A tyrosine on a loop, next to helices bearing both charged and hydrophobic side chains, is the landmark of this site on MJ0754, an uncharacterized protein from Methanocaldococcus jannaschii. The binder is a 120-residue nanobody. Every structure and every effect on binding described here comes from computation, not from laboratory measurement.

Target sequence: MLEYISSLPKQPISEEEKEGLIEMREEEKLARDVYLTLYNKWKLQIFKNIAESEQTHMDAVKYLLEKYNIPDPVKNDSIGVFSNPKFEELYKKLVEKGDKSEVDALKVGATIEDLDIADLEKWINKTDNEDIKFVYENLMKGSRNHMRAFVRMLNNYGSNYTPQYISKEEYEEIISSSTERGMNR

Starting nanobody: QLQLQESGPGLVKPSETLSLTCTVSGGSINSRAAIWGWIRQPPGKGLEWIGHIGFTEKTEYNPSLENRVTISVDTSKNQFSLKLSSVTAADTAVYYCARLGLFDKEIDHRGQGTLVTVSS

Co-folded model of the target and the binder:
């Protein structure tokens, strides 16, 4: 992934595009940190596997921050530490909910991927830079696969997930299709 | 310190539109962790869920009301609103705005409520 991103042109970047990269850097960290926390509690392998994927997503966004000479908001990589207080608040609420049961933890996972897809769609629509679009598209593809995995596990527990951020139509399209492969996760 | 305050007319004529605004102070309405809802309590009855709106402006409405209800957000004013069309006397109630829990939709915070009477 990073080698291919380096081959793409460095295009002019707007302040709004910088804001998107800064936000997504910490939103991907939010996902990793919640999944590591829930893995430590419940020991479900799905959380460890997806946390590793989120680290890859964090690294891709970090590469773009460096390429565009944008200060990395992640100054402390410790679990639960964020520069943006809205992500710190969200981390605390999500881990509190996920601490209640394995079903609740899996619902938290689906919620994070739901949010990630919604936010990535917003930022993709605000950029025409090839490298940024490529990274966001691959992150969103990974999030769709993670959503499928969480929802499948929820179904095995006799439970379900209702989308909170994306539309019902987009959610149904995601869960009715198979795992996406290639350069994404 | 989060506070919610309902505002709007206390009297509405039958067949007209009931319109209420909730002003949020002590916190931002634009939060990924928040859901903003409207509930009502008709005289002598229990609480009834009208609907809610989330961070992406995705709405969910009580099926019994969904063809008459619109909930919207104005982030620039830190407000969200309710419109309920074609009201009848059955819509007379105390109306509350509320912040709901992200997963369980439990009431985190609620306004004091405002009585809306539907009368000719």
């Amino acid at each position: 992934m990073l080698e291919y991103i380096s081959s793409l042109p460095k295009q002019p970047i707007s302040e709004e595009e910088k804001e998107g990269l800064i936000e997504m850097r910490e939103e991907e960290k939010l996902a990793r940190d919640v999944y590591l926390t829930l893995y430590n509690k419940w020991k479900l392998q799905i959380f460890k596997n997806i946390a590793e994927s989120e680290q890859t997503h964090m690294d891709a966004v970090k590469y773009l921050l460096e390429k565009y000479n944008i200060p990395d908001p992640v100054k402390n990589d410790s679990i639960g530490v964020f520069s943006n207080p809205k992500f710190e608040e969200l981390y605390k609420k999500l881990v509190e909910k996920g601490d209640k049961s394995e079903v609740d933890a899996l619902k938290v996972g689906a919620t994070i991927e739901d949010l990630d897809i919604a936010d990535l769609e917003k930022w993709i629509n605000k950029t025409d830079n090839e490298d940024i679009k490529f990274v966001y598209e691959n992150l969103m593809k990974g999030s769709r696969n993670h959503m499928r995995a969480f929802v499948r596990m929820l179904n095995n527990y006799g439970s379900n997930y209702t989308p909170q951020y994306i539309s019902k139509e987009e959610y149904e399209e995601i869960i009715s299709s198979s795992t996406e492969r290639g350069m994404n996760r | 310190q989060l506070q919610l305050q309902e505002s709007g007319p206390g009297l509405v004529k039958p067949s007209e539109t009931l319109s209420l605004t909730c002003t949020v102070s002590g916190g931002s309405i634009n939060s990924r962790a928040a859901i903003w809802g409207w509930i009502r309590q008709p005289p002598g009855k229990g609480l009834e869920w009208i609907g809610h709106i989330g961070f992406t402006e995705k709405t969910e409405y009580n099926p019994s009301l969904e063809n008459r209800v619109t909930i919207s957000v104005d982030t620039s004013k830190n407000q969200f609103s309710l419109k309920l069309s074609s009201v009848t006397a059955a819509d007379t109630a105390v109306y509350y705005c509320a912040r709901l829990g992200l997963f369980d939709k439990e009431i985190d915070h609620r306004g004091q409520g405002t009585l809306v009477t539907v009368s000719s």

Numbering runs sequentially along each chain, not by an antibody scheme. Each candidate makes replacements in the baseline, the best binder so far, and is compared with it.

What does N30E do in CDR1?

Prediction: The modelled interaction gets much weaker. The original asparagine only grazes target K86, and with glutamate the binder cannot be placed reliably. So slight a contact does not explain so large a loss.

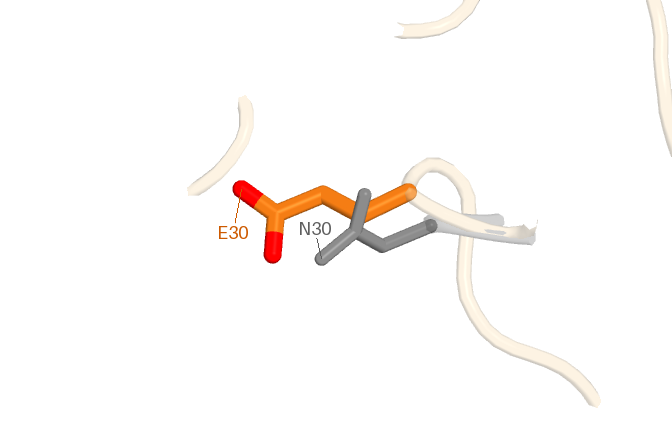
N30E, with the old side chain gray and the new one orange; target residues, blue in other close-ups, are too distant to be drawn. These views use one predicted model apiece and draw its polar contacts as dashes; the description keeps to bonds found in a majority of the models.

Can lysine stand in for arginine in CDR1, as R32K?

Prediction: This replacement is predicted to be strongly deleterious. Binder R32 forms salt bridges with target E23, E27 and D119 and lies against L90 and L115, whereas the lysine variant yields no dependable complex. Lysine keeps the charge, but probably cannot span these carboxylates as arginine's broad guanidinium group does.

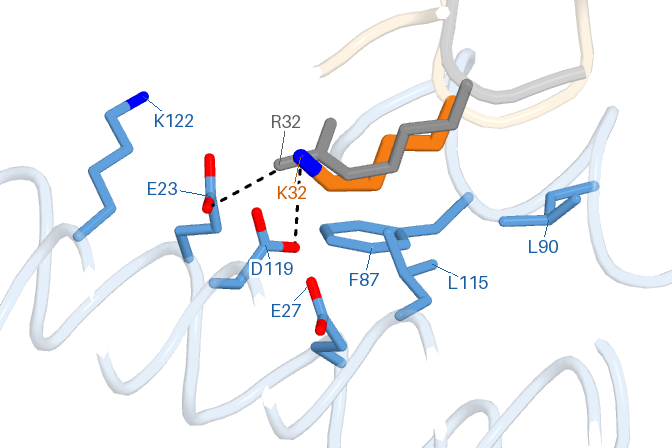
R32K among target E23, E27, L90, L115 and D119.

How does N30G/R32H/F55V/R99W, spread across the CDRs, fare?

Prediction: Predicted affinity falls sharply. The candidate removes a like-charge pairing between binder R99 and target K93, but also gives up R32 and the F55 ring that rests on target Y165. Its binding geometry is uncertain, and no single replacement can be blamed.

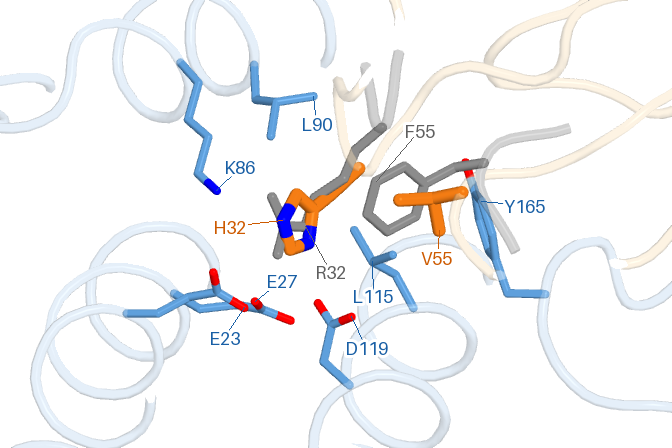
R32H and F55V with target E23, E27, D119 and Y165.

What follows from S31R/F55N/K58V/L102Q?

Prediction: The set is predicted to be neutral and is not kept. The binder shifts, and its Q102 in CDR3 hydrogen-bonds to target K107 and T162, while V58 in CDR2 meets target P163 and K168. Position 31 still has no steady partner. The gains may offset the loss of F55 packing and of the R32 bridges to target E23 and E27.

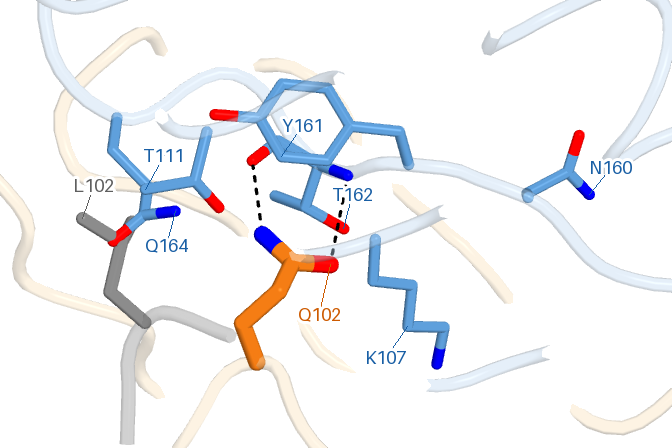
L102Q near target K107, Y161, T162 and Q164, with the old binder laid onto the new pose.

What happens when CDR1 and CDR3 change together in R32N/D104W?

Prediction: The pair is predicted to improve binding and becomes the baseline. N32 only brushes target K86 and L90, and position 104 trades a salt bridge with target K97 for packing against T162. The binder moves, settling its A33 against target L90 and Y165. That rearrangement may compensate for the lost salt bridges, though neither replacement is tested alone.

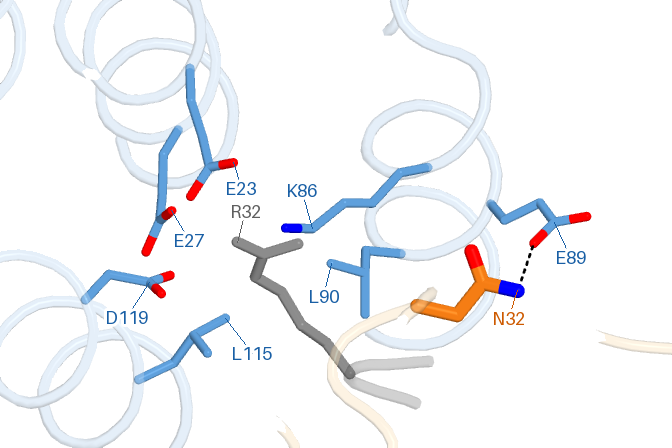
R32N with target E23, E27, K86, L90 and D119.

Where does N32R/I35Y/F55Y/G101D lead?

Prediction: Predicted affinity rises, and the whole set is carried forward. In another shift of the binder, R32 regains target E23, E27 and D119. Y35 in CDR1 hydrogen-bonds to target Q164, where isoleucine only packed. Y55 keeps the ring's contacts with target L115, D119 and Y165 and adds hydrogen bonds to D119 and K122, as a hydroxyl allows. D101 in CDR3 pairs with target K93. Each is plausible chemistry, but the credit belongs to the group.

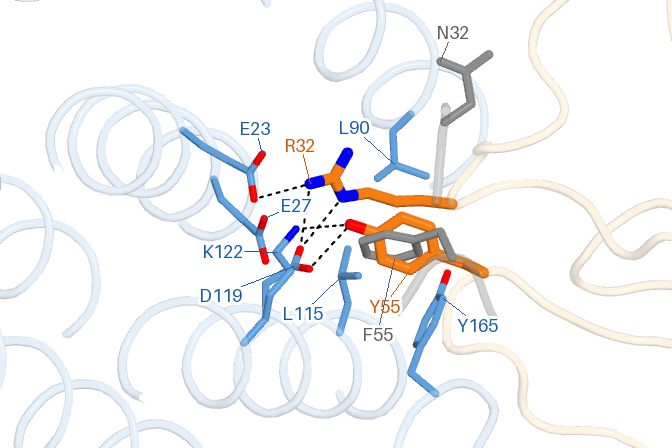
N32R and F55Y with target E23, E27, L115, D119, K122 and Y165.

What about returning to aspartate with W104D?

Prediction: The modelled interaction gets stronger, making this the baseline. Tryptophan had been lying against target K97 and K100, while aspartate holds no steady contact. The benefit may be indirect, since the neighboring L102 backbone and K105 in CDR3 now hydrogen-bond to target Q164.

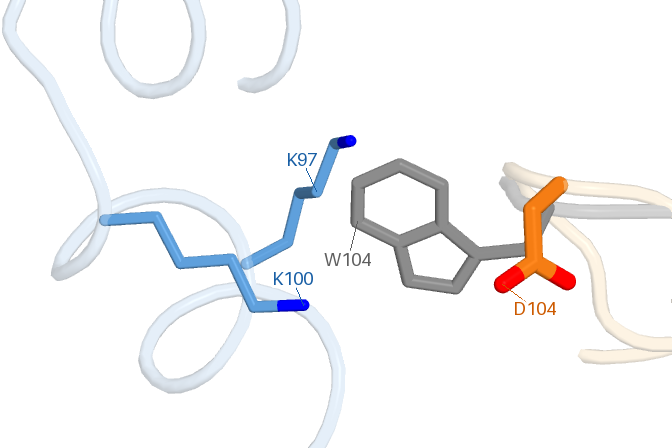
W104D beside target K97 and K100.

Does the smaller polar side chain of N30S make a difference?

Prediction: Predicted affinity is about level, so N30 stays. Its backbone hydrogen bond to target K86 fades to a glancing contact with serine, suggesting that this bond contributes little.

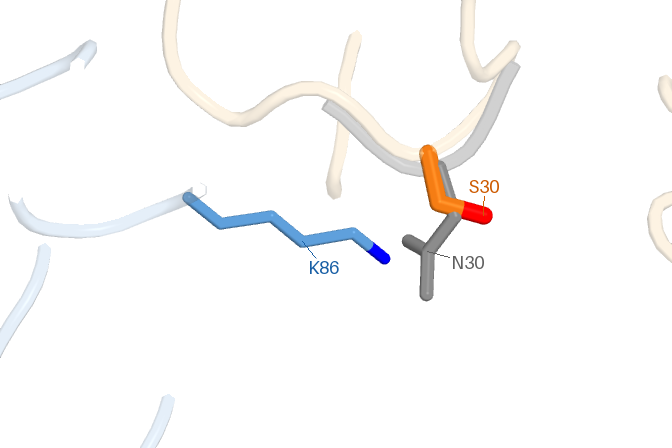
N30S beside target K86.

How does the interface respond to Y35I/K58R?

Prediction: The pair is predicted to be neutral, and the baseline stands. Isoleucine loses the hydrogen bonds to target Q164. R58, like lysine, donates hydrogen bonds to the target backbone at P163 and I166. It also approaches the like charge of target K168, which a new salt bridge from binder E60 may balance.

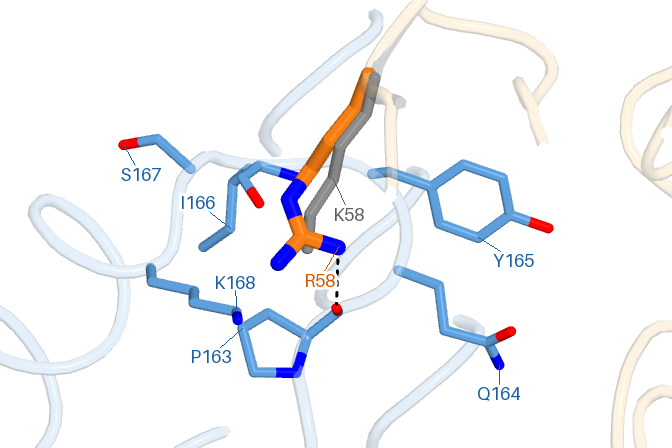
K58R along the target stretch from P163 to K168.

What is the effect of R32Y/A33N/K58W/D101E?

Prediction: This candidate is predicted to impair binding severely. Y32 keeps hydrophobic packing and hydrogen-bonds to target E23, but cannot form salt bridges. W58 lies on the target loop without lysine's hydrogen bonds. These losses are the likeliest causes, since N33 gains a hydrogen bond to target E89 and E101 still pairs with target K93.

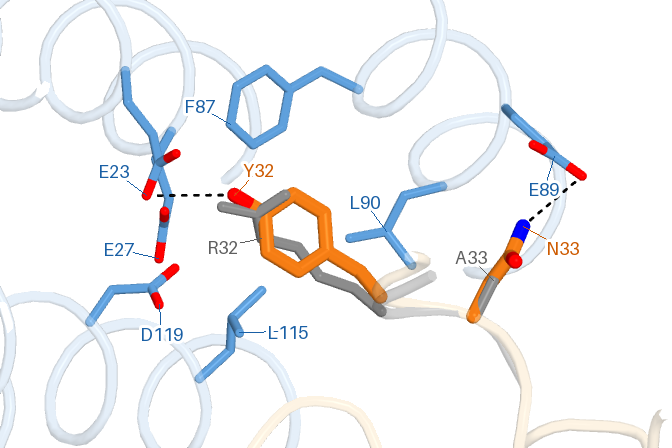
R32Y and A33N with target E23, E27, E89, L90 and D119.

What if an aliphatic side chain takes position 35, as in Y35L?

Prediction: The modelled interaction hardly changes, and Y35 is retained. Leucine makes no lasting contact with the target, so tyrosine's hydrogen bonds to Q164 appear dispensable. Such bonds often add little because they replace bonds to water.

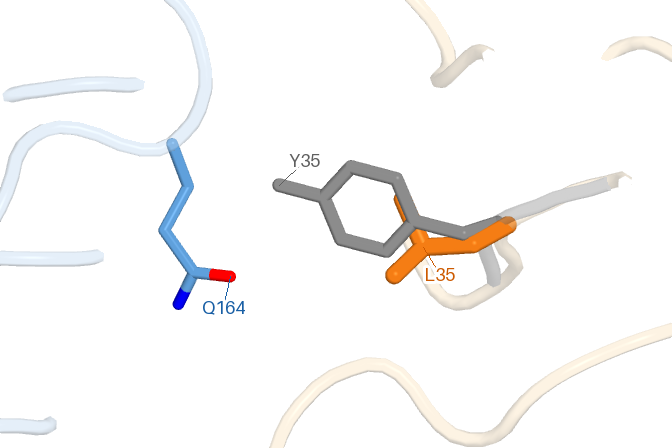
Y35L beside target Q164.

How does A33M/Y35T/Y55W/T56M compare?

Prediction: Predicted affinity drops steeply. M33 adds packing against target L90, and T35 loses touch with target Q164. In CDR2, W55 still hydrogen-bonds to target D119 but loses K122 and L115, while M56 leaves target Y165 for A118 and K122. Since position 35 tolerates other residues, CDR2 is a reasonable but unproven suspect.

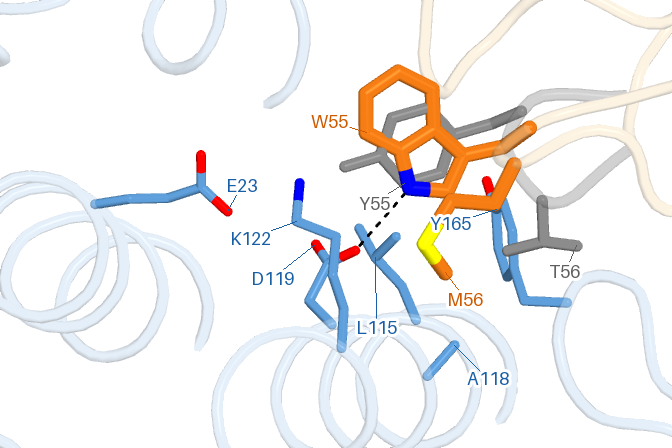
Y55W and T56M with target L115, A118, D119, K122 and Y165.

What comes of S31T/E57G?

Prediction: No real change in affinity is predicted, and neither replacement is adopted. T31 in CDR1 turns a faint contact with target E89 into a hydrogen bond, while position 57 in CDR2 has no steady partner before or after. An added hydrogen bond need not bring a net gain.

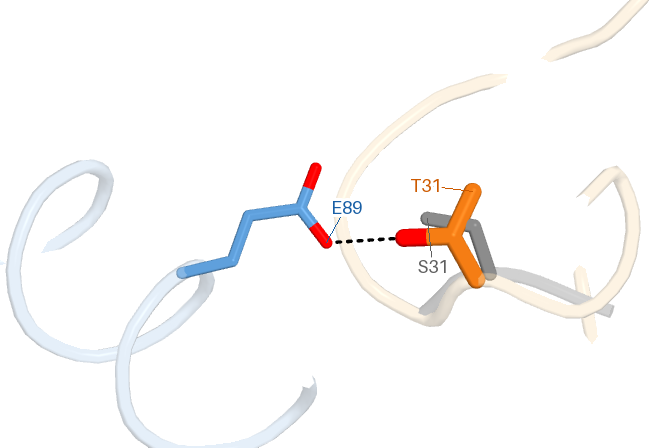
S31T beside target E89.

What do the hydrophobic replacements T56M/K105L do?

Prediction: Together they are predicted to weaken binding. Binder T56 packs against target Y165 and hydrogen-bonds to its backbone; methionine has no hydroxyl and reaches instead to target A118, D119 and K122. L105 loses lysine's hydrogen bond to target Q164. Both remove a polar link to the same loop, and either could be responsible.

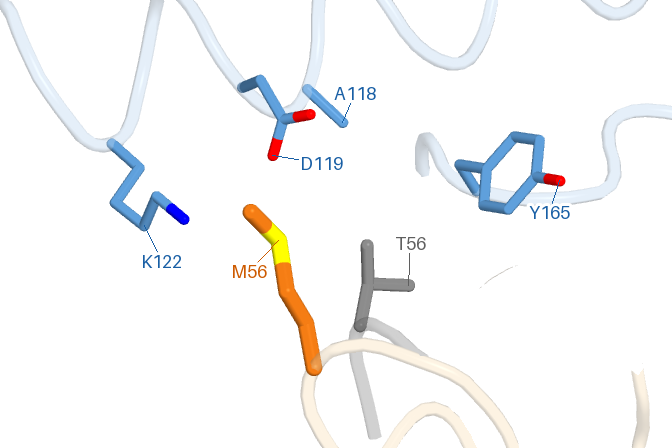
T56M with target A118, D119, K122 and Y165.

How does S28M/Y35N/T56M/D101Q turn out?

Prediction: The combination is predicted to be highly deleterious. M28, N35 and Q101 all lack steady target contacts, and M56 again leaves target Y165. Losing the salt bridge from binder D101 to target K93 may compound the change at 56, especially as binder R99 also loses its bridge to target E89.

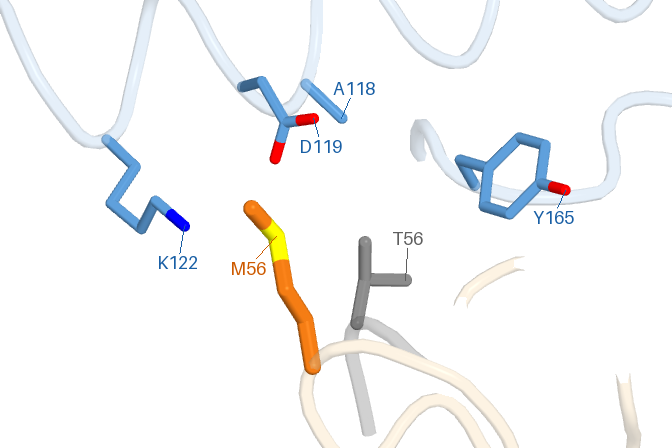
T56M shown against target A118, D119, K122 and Y165.

What does N30S/Y35F bring?

Prediction: Modelled binding stays much the same, as does the baseline. S30 lets go of target K86, and F35 rests against target Q164 without hydrogen bonding. This agrees with the tolerance seen for N30S and Y35L separately.

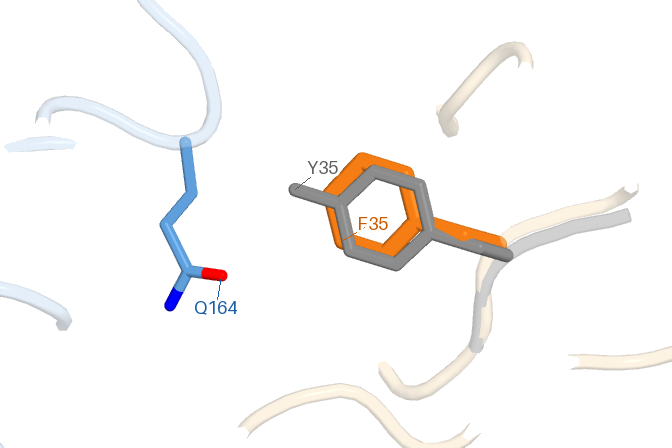
Y35F beside target Q164.

The best design overall is the baseline reached with W104D. Because positions 32 and 104 return to their original residues, it differs from the start only by I35Y/F55Y/G101D. It is predicted to bind far more strongly than the start, and its interface is modelled with confidence.

Final nanobody: QLQLQESGPGLVKPSETLSLTCTVSGGSINSRAAYWGWIRQPPGKGLEWIGHIGYTEKTEYNPSLENRVTISVDTSKNQFSLKLSSVTAADTAVYYCARLDLFDKEIDHRGQGTLVTVSS

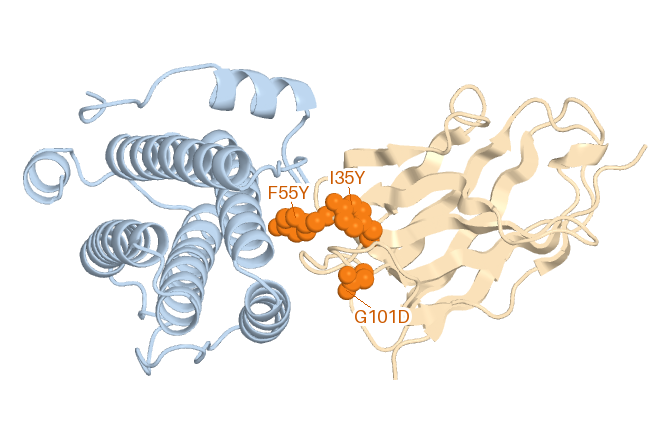
The whole final complex, with the target pale blue, the binder pale orange and the side chains of I35Y/F55Y/G101D as orange spheres.

For this target, the predictions favor an arginine at binder position 32, reaching past target F87, L90 and L115 to the acidic E23, E27 and D119. Lysine is no substitute, and the only gain without arginine comes with a second replacement and a shifted binder. In CDR2, they favor a tyrosine at 55 that both packs and hydrogen-bonds around target D119 and K122, a small hydroxyl side chain at 56 for the backbone of target Y165, and lysine or arginine at 58 for the backbone of target P163 and I166. In CDR3, the favored design sets an acidic residue at 101 against target K93 and R99 against target E89, while F103, which is never varied, covers target L94, K97 and T111. Most of these preferences are inferred from combined replacements.

Binder positions 31, 35 and 57 appear more forgiving, and position 30 accepts serine. The predictions argue against glutamate at 30, against combinations that put methionine at 56, and against a bulky tryptophan at 104 once the rest of this interface is in place.